User: The target is an archaeal protein containing the guanine nucleotide exchange domain of elongation factor EF1B: MGKVLTRLKVFPEEGTDLNELLERVKSVPGNNTAKIEDYVFGVKIIIASFVCEDSAAHDFEEEVKKVPGVSEVQVEEVGLIT

The starting antibody Fv is: VH: QVQLQQPGTDLVKPGASVKLSCKASGYTSKYFFNHWVKQRPGQGLEWIGNISLNGTFYNQNEKFKNKATLTVDKSSSTAYMHLSSLTSEDSAVYYCAIVYPRGDYWGQGTTLTVSS VL: DIVMTQSQKFMSTSVGDRVSVTCKASQNVGTGLAWYQQKPGQSPKALIYSASRRLSGVPDRFTGSGSGTDFTLTISDVQSEDLTEYFCEQDHNLPLTFGGGTKLEIK

How does it sit?

Model: All structures and outcomes here are computed, and none comes from an experiment. Numbering runs sequentially along each chain.

The antibody surrounds the target's Y39 to V43 stretch. Heavy H35, V37, W47, A97, V99 and W106 and light L96 gather around target F41. Heavy P101 lies on the neighboring strands, while light R53 forms a salt bridge with target E37.

User: What does heavy G55N do? This CDR-H2 glycine has no stable contact with the target.

Model: It is predicted to be neutral. The asparagine finds no partner either.

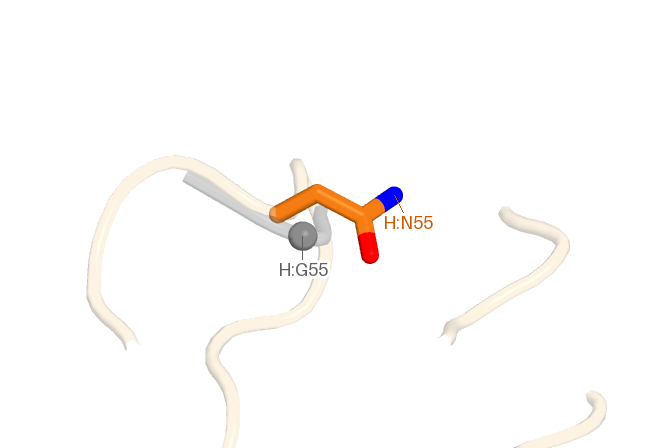
Heavy G55N, with no target residue near enough to draw; close-ups show old side chains in gray, new ones in orange and target residues in blue. Throughout, dashed lines are the polar contacts of just the one model drawn; the text follows the consensus of the predictions, so the two can differ.

User: And heavy N54D + light D91Y? N54 grazes target E14. D91, in CDR-L3, rests against target D38, V40 and G42 and hydrogen-bonds to the backbone of F41 and G42.

Model: Predicted affinity is far lower, and the mutant has no reliable pose. Tyrosine may be too bulky to preserve those bonds, and the new aspartate may repel target E14. Either could be responsible.

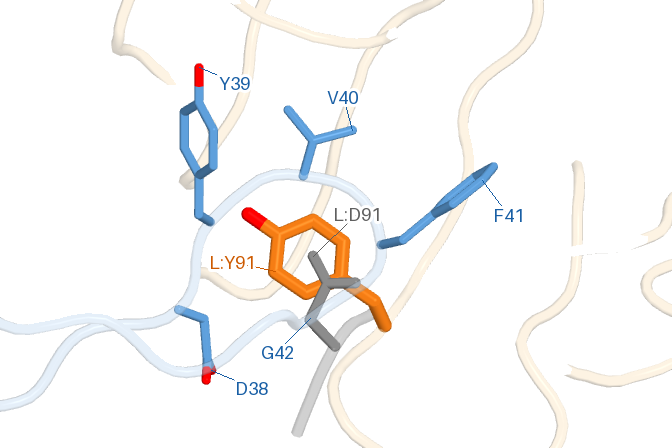
Light D91Y with target D38 through G42.

User: Heavy Y100 in CDR-H3 only brushes target Y39. What about Y100F?

Model: The prediction is essentially unchanged. Phenylalanine keeps the same faint contact, so the hydroxyl seems dispensable.

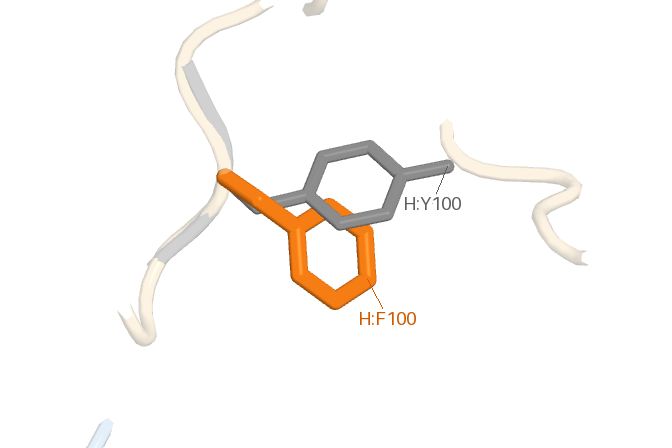
Heavy Y100F, with no target residue close enough to show.

User: How does heavy P101G + light D91Q fare? The proline touches target F11, E72 and Q74, and its backbone hydrogen-bonds to K9 and Y39. D91 holds the target's F41 loop.

Model: It comes out behind in the prediction, with its placement uncertain. Glycine may loosen CDR-H3, and glutamine is longer and lacks the charge that may suit the target's backbone NH groups. The effects cannot be separated.

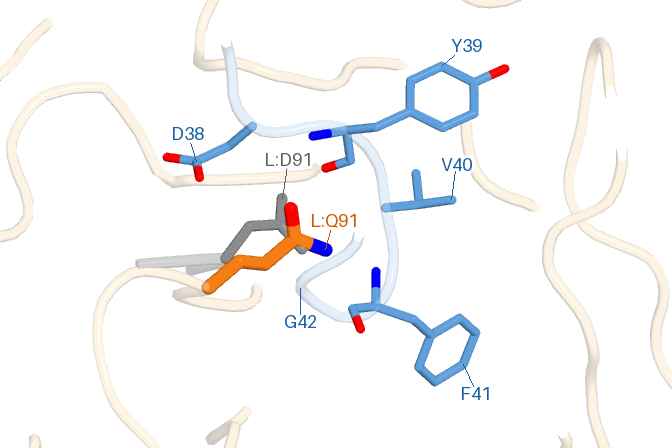
Light D91Q beside target D38 through G42.

User: What of heavy F33L + heavy P101L? F33 in CDR-H1 skims target E14, and P101 lies against target F11.

Model: This mutant is predicted to bind more weakly and has no dependable pose. Leucine is hydrophobic but cannot restrain the backbone as proline does, which may matter, although F33L could also contribute.

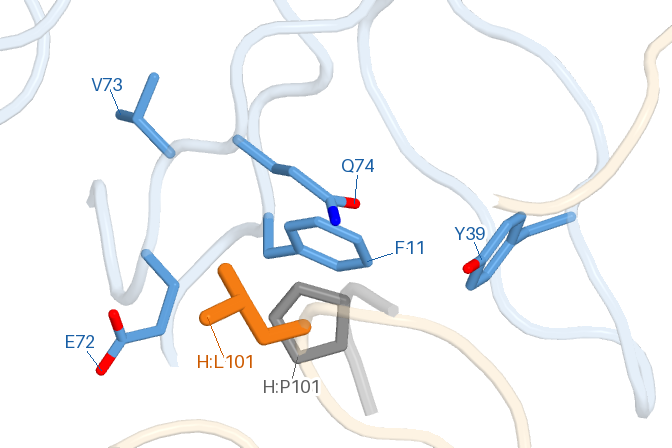
Heavy P101L with target F11, Y39, E72, V73 and Q74.

User: Heavy H35 sits against target F41. What happens with H35V?

Model: It comes out level in the prediction. Valine still meets F41, suggesting that a small nonpolar group suffices. Other contacts shuffle: heavy N50 and T56 gain hydrogen bonds to the target, for example, while heavy P101 loses its bond to target K9.

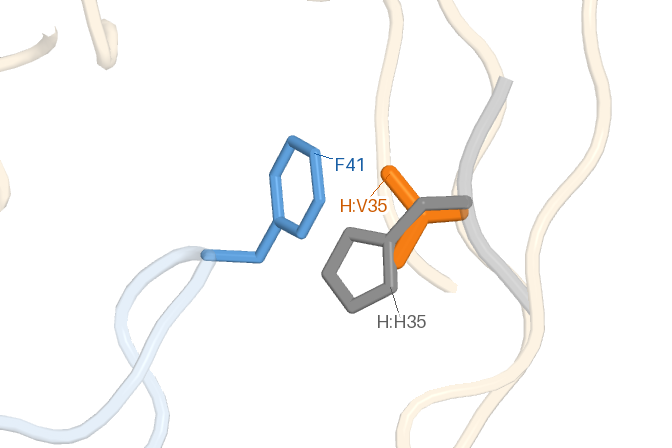
Heavy H35V next to target F41.

User: And heavy S52Y + heavy V99L? S52 hydrogen-bonds to target E14, and V99 nestles among target Y39, V40, F41 and V43.

Model: The pair is predicted to be strongly deleterious, and no trustworthy pose emerges. Leucine may crowd a snug site, or tyrosine may fit poorly beside target E14.

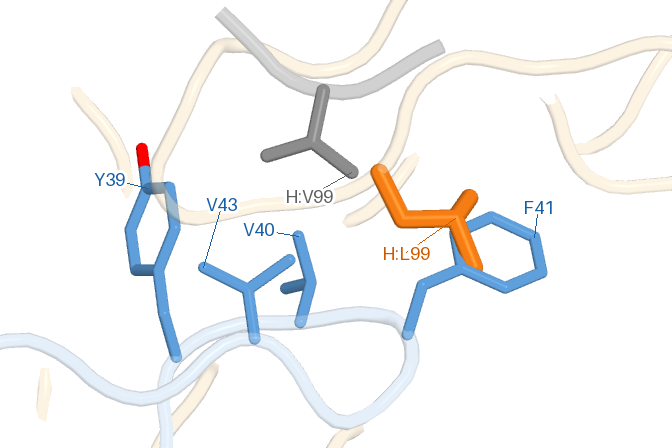
Heavy V99L laid onto the earlier design's pose, with target Y39, V40, F41 and V43.

User: What about heavy P101H + light Y49R? Besides the proline's contacts with the target's strands, this involves framework Y49, which leans on target Y39 and hydrogen-bonds to E76.

Model: It falls far behind in the prediction, without a settled binding arrangement. Histidine gives up proline's rigidity, while arginine removes an aromatic ring and may bring positive charge near target K9. Both are plausible costs.

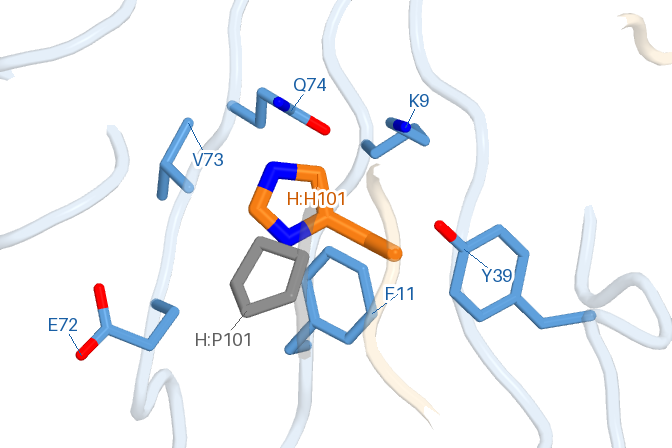
Heavy P101H laid onto the earlier design's pose, with target K9, F11, Y39 and E72 through Q74.

User: How about heavy Y31G + light Y49F? Y31 touches target S71, and Y49 contacts target Y39 and E76.

Model: Predicted affinity is higher, and this mutant becomes the reference. G31 makes no lasting contact. F49 cannot hydrogen-bond to target E76, but lies against K9, Y39 and I45, a largely nonpolar patch that may suit a plain ring. Heavy P101 trades its backbone bond to target K9 for one to Q74, and heavy G103 loses its bond to target Y39. Neither mutation can be credited alone.

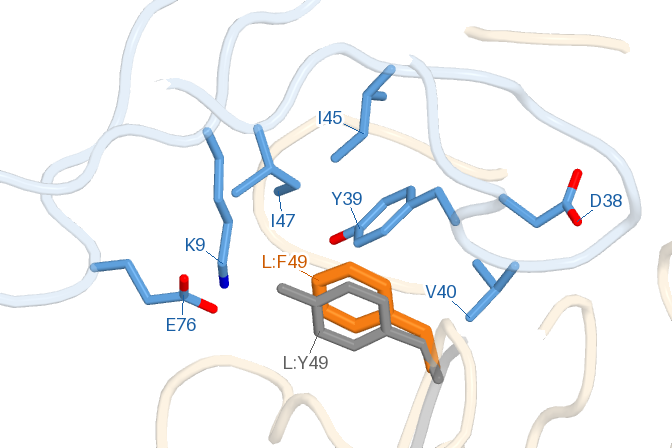
Light Y49F among target K9, D38, Y39, V40, I45, I47 and E76.

User: Light G32 in CDR-L1 hardly reaches target D38. What does G32S do?

Model: It is predicted to bind more tightly and is carried forward as the reference. Serine touches target D38 and hydrogen-bonds to it. A small donor beside a carboxylate is the likely benefit, even though light D91 loses contact with target V40.

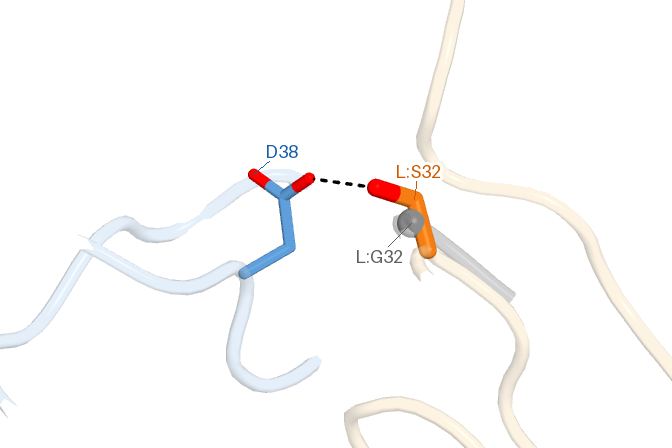
Light G32S beside target D38.

User: And heavy R102S + light V29I? R102 forms a salt bridge with target E72 in this reference, while V29 has no steady partner on the target.

Model: Predicted affinity is lower. S102 only grazes target Y39 and Q74, I29 contacts nothing consistently, and heavy P101 loses its bond to Q74. The missing salt bridge may be the cost, but V29I could act indirectly.

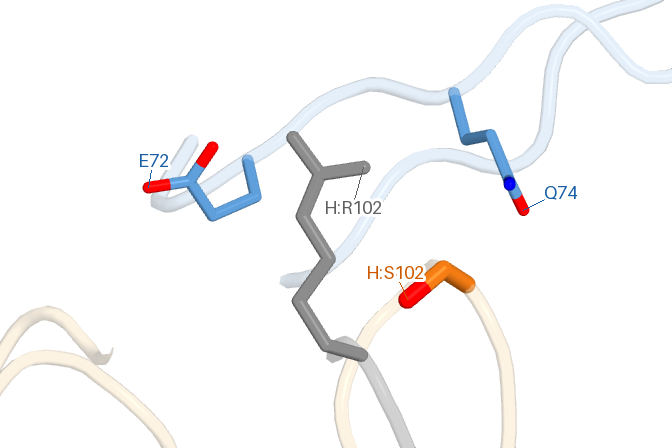
Heavy R102S with target E72 and Q74.

User: Heavy T56 in CDR-H2 makes no regular target contact. What about T56G?

Model: It is predicted to be deleterious. Glycine makes no contact either. Heavy N54 gains a hydrogen bond to target E14 and heavy F32 leaves target V43, but these shifts do not clearly explain the result.

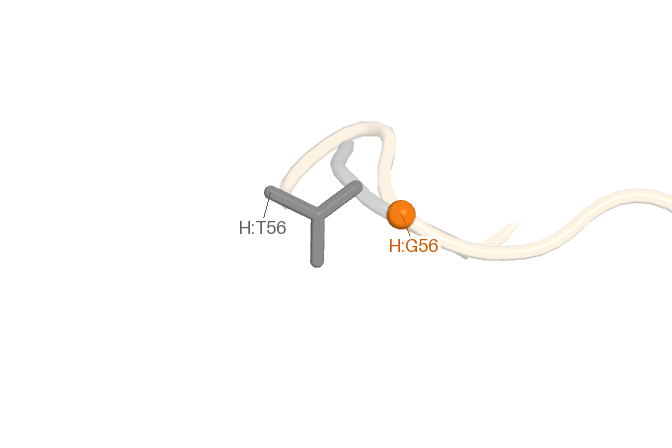
Heavy T56G, with no target residue within drawing range.

User: What about heavy S52R + heavy Y100F? In this reference, S52 no longer holds a steady contact, and Y100 just brushes target Y39.

Model: The pair comes out ahead in the prediction and becomes the reference. R52 forms a salt bridge with target E14, while F100 stays marginal. Since Y100F alone is neutral on the starting design, the long, positive arginine is the likelier cause. Around target F41, light D91 and F98 gain contact and heavy V37 loses it.

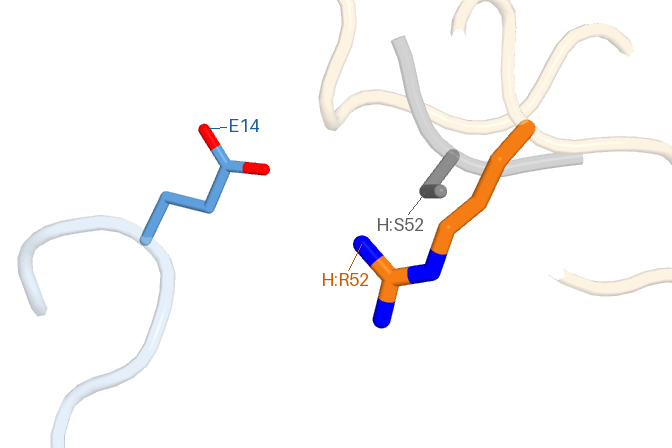
Heavy S52R with target E14.

User: How does heavy G55N do on this reference, where the glycine still has no target partner?

Model: Again it is predicted to be neutral, and the asparagine stays out of the interface.

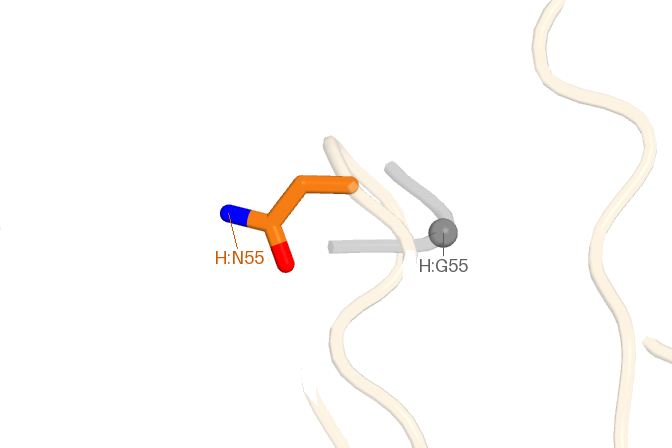
Heavy G55N, with no target residue near enough to appear.

User: And heavy R102S + light G30D? R102 now only skims target Y39, E72 and Q74, and G30 has no stable contact.

Model: Predicted affinity is about the same. S102 grazes target Y39 and Q74, D30 finds no partner, and light D91 shows a close like-charge approach to target D38. With no salt bridge to lose here, removing the arginine may cost less.

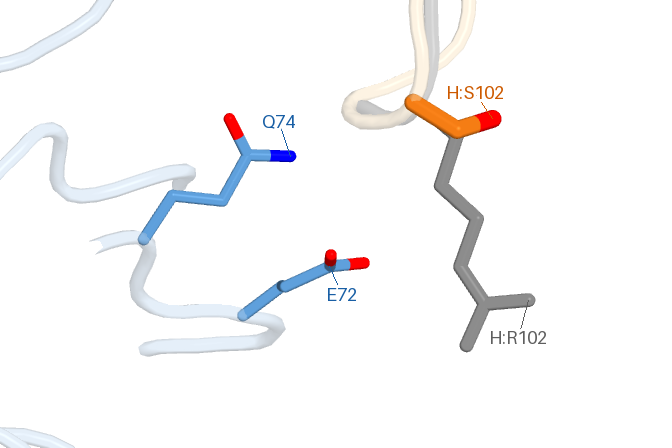
Heavy R102S near target E72 and Q74.

User: What of heavy T56G + light L94G? Neither old residue contacts the target consistently.

Model: This mutant ties with the reference in the prediction, so the reference stays. Neither glycine engages the target, and contacts around target V40 and F41 rearrange. Why T56G is tolerated in this setting is unclear from the contacts.

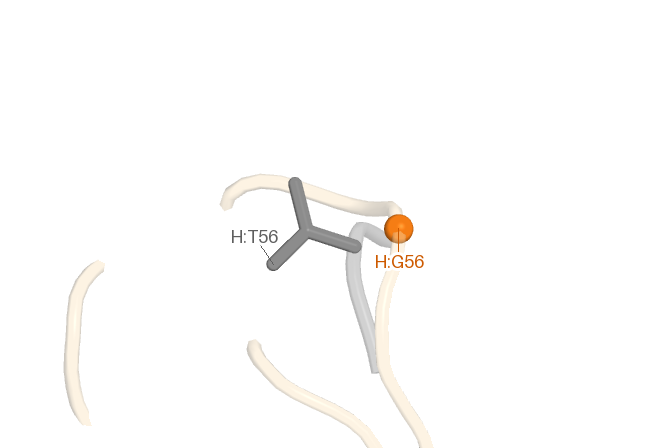
Heavy T56G, with no target residue close enough to draw.

User: Which design is best overall?

Model: The one carrying heavy Y31G + S52R + Y100F and light G32S + Y49F. It is predicted to bind far more tightly than the start, with moderate confidence in the modelled interface.

Its sequence is: VH: QVQLQQPGTDLVKPGASVKLSCKASGYTSKGFFNHWVKQRPGQGLEWIGNIRLNGTFYNQNEKFKNKATLTVDKSSSTAYMHLSSLTSEDSAVYYCAIVFPRGDYWGQGTTLTVSS VL: DIVMTQSQKFMSTSVGDRVSVTCKASQNVGTSLAWYQQKPGQSPKALIFSASRRLSGVPDRFTGSGSGTDFTLTISDVQSEDLTEYFCEQDHNLPLTFGGGTKLEIK

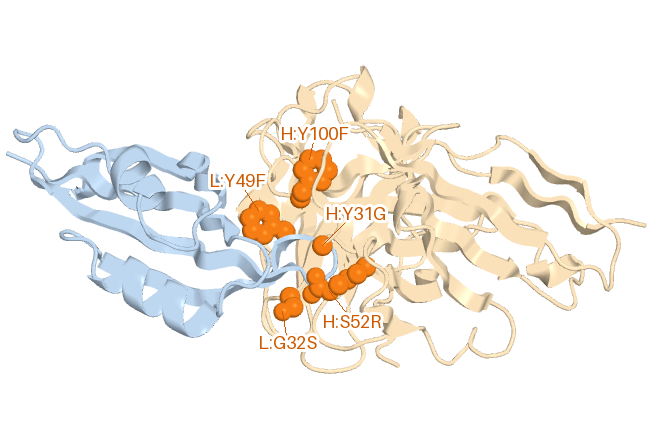
The whole final complex, with the target pale blue, the binder pale orange and side chains that differ from the start as orange spheres.

User: What does this target want from a binder?

Model: The predictions favor a largely nonpolar cradle for target Y39, V40 and F41, built from heavy V99 and W106 and light F49, L55, L96 and F98. Heavy 35 accepts histidine or valine.

Around that core, they favor partners for the target's acidic residues: arginine at heavy 52 for E14, a small hydrogen-bond donor at light 32 for D38, and the retained light R53 for E37 and E76.

They also favor keeping proline at heavy 101, compact valine at heavy 99 and aspartate at light 91, and avoiding arginine at light 49. Every mutant that departs from these choices is predicted to bind more weakly, though each carries two mutations, so the case for any single position is indirect.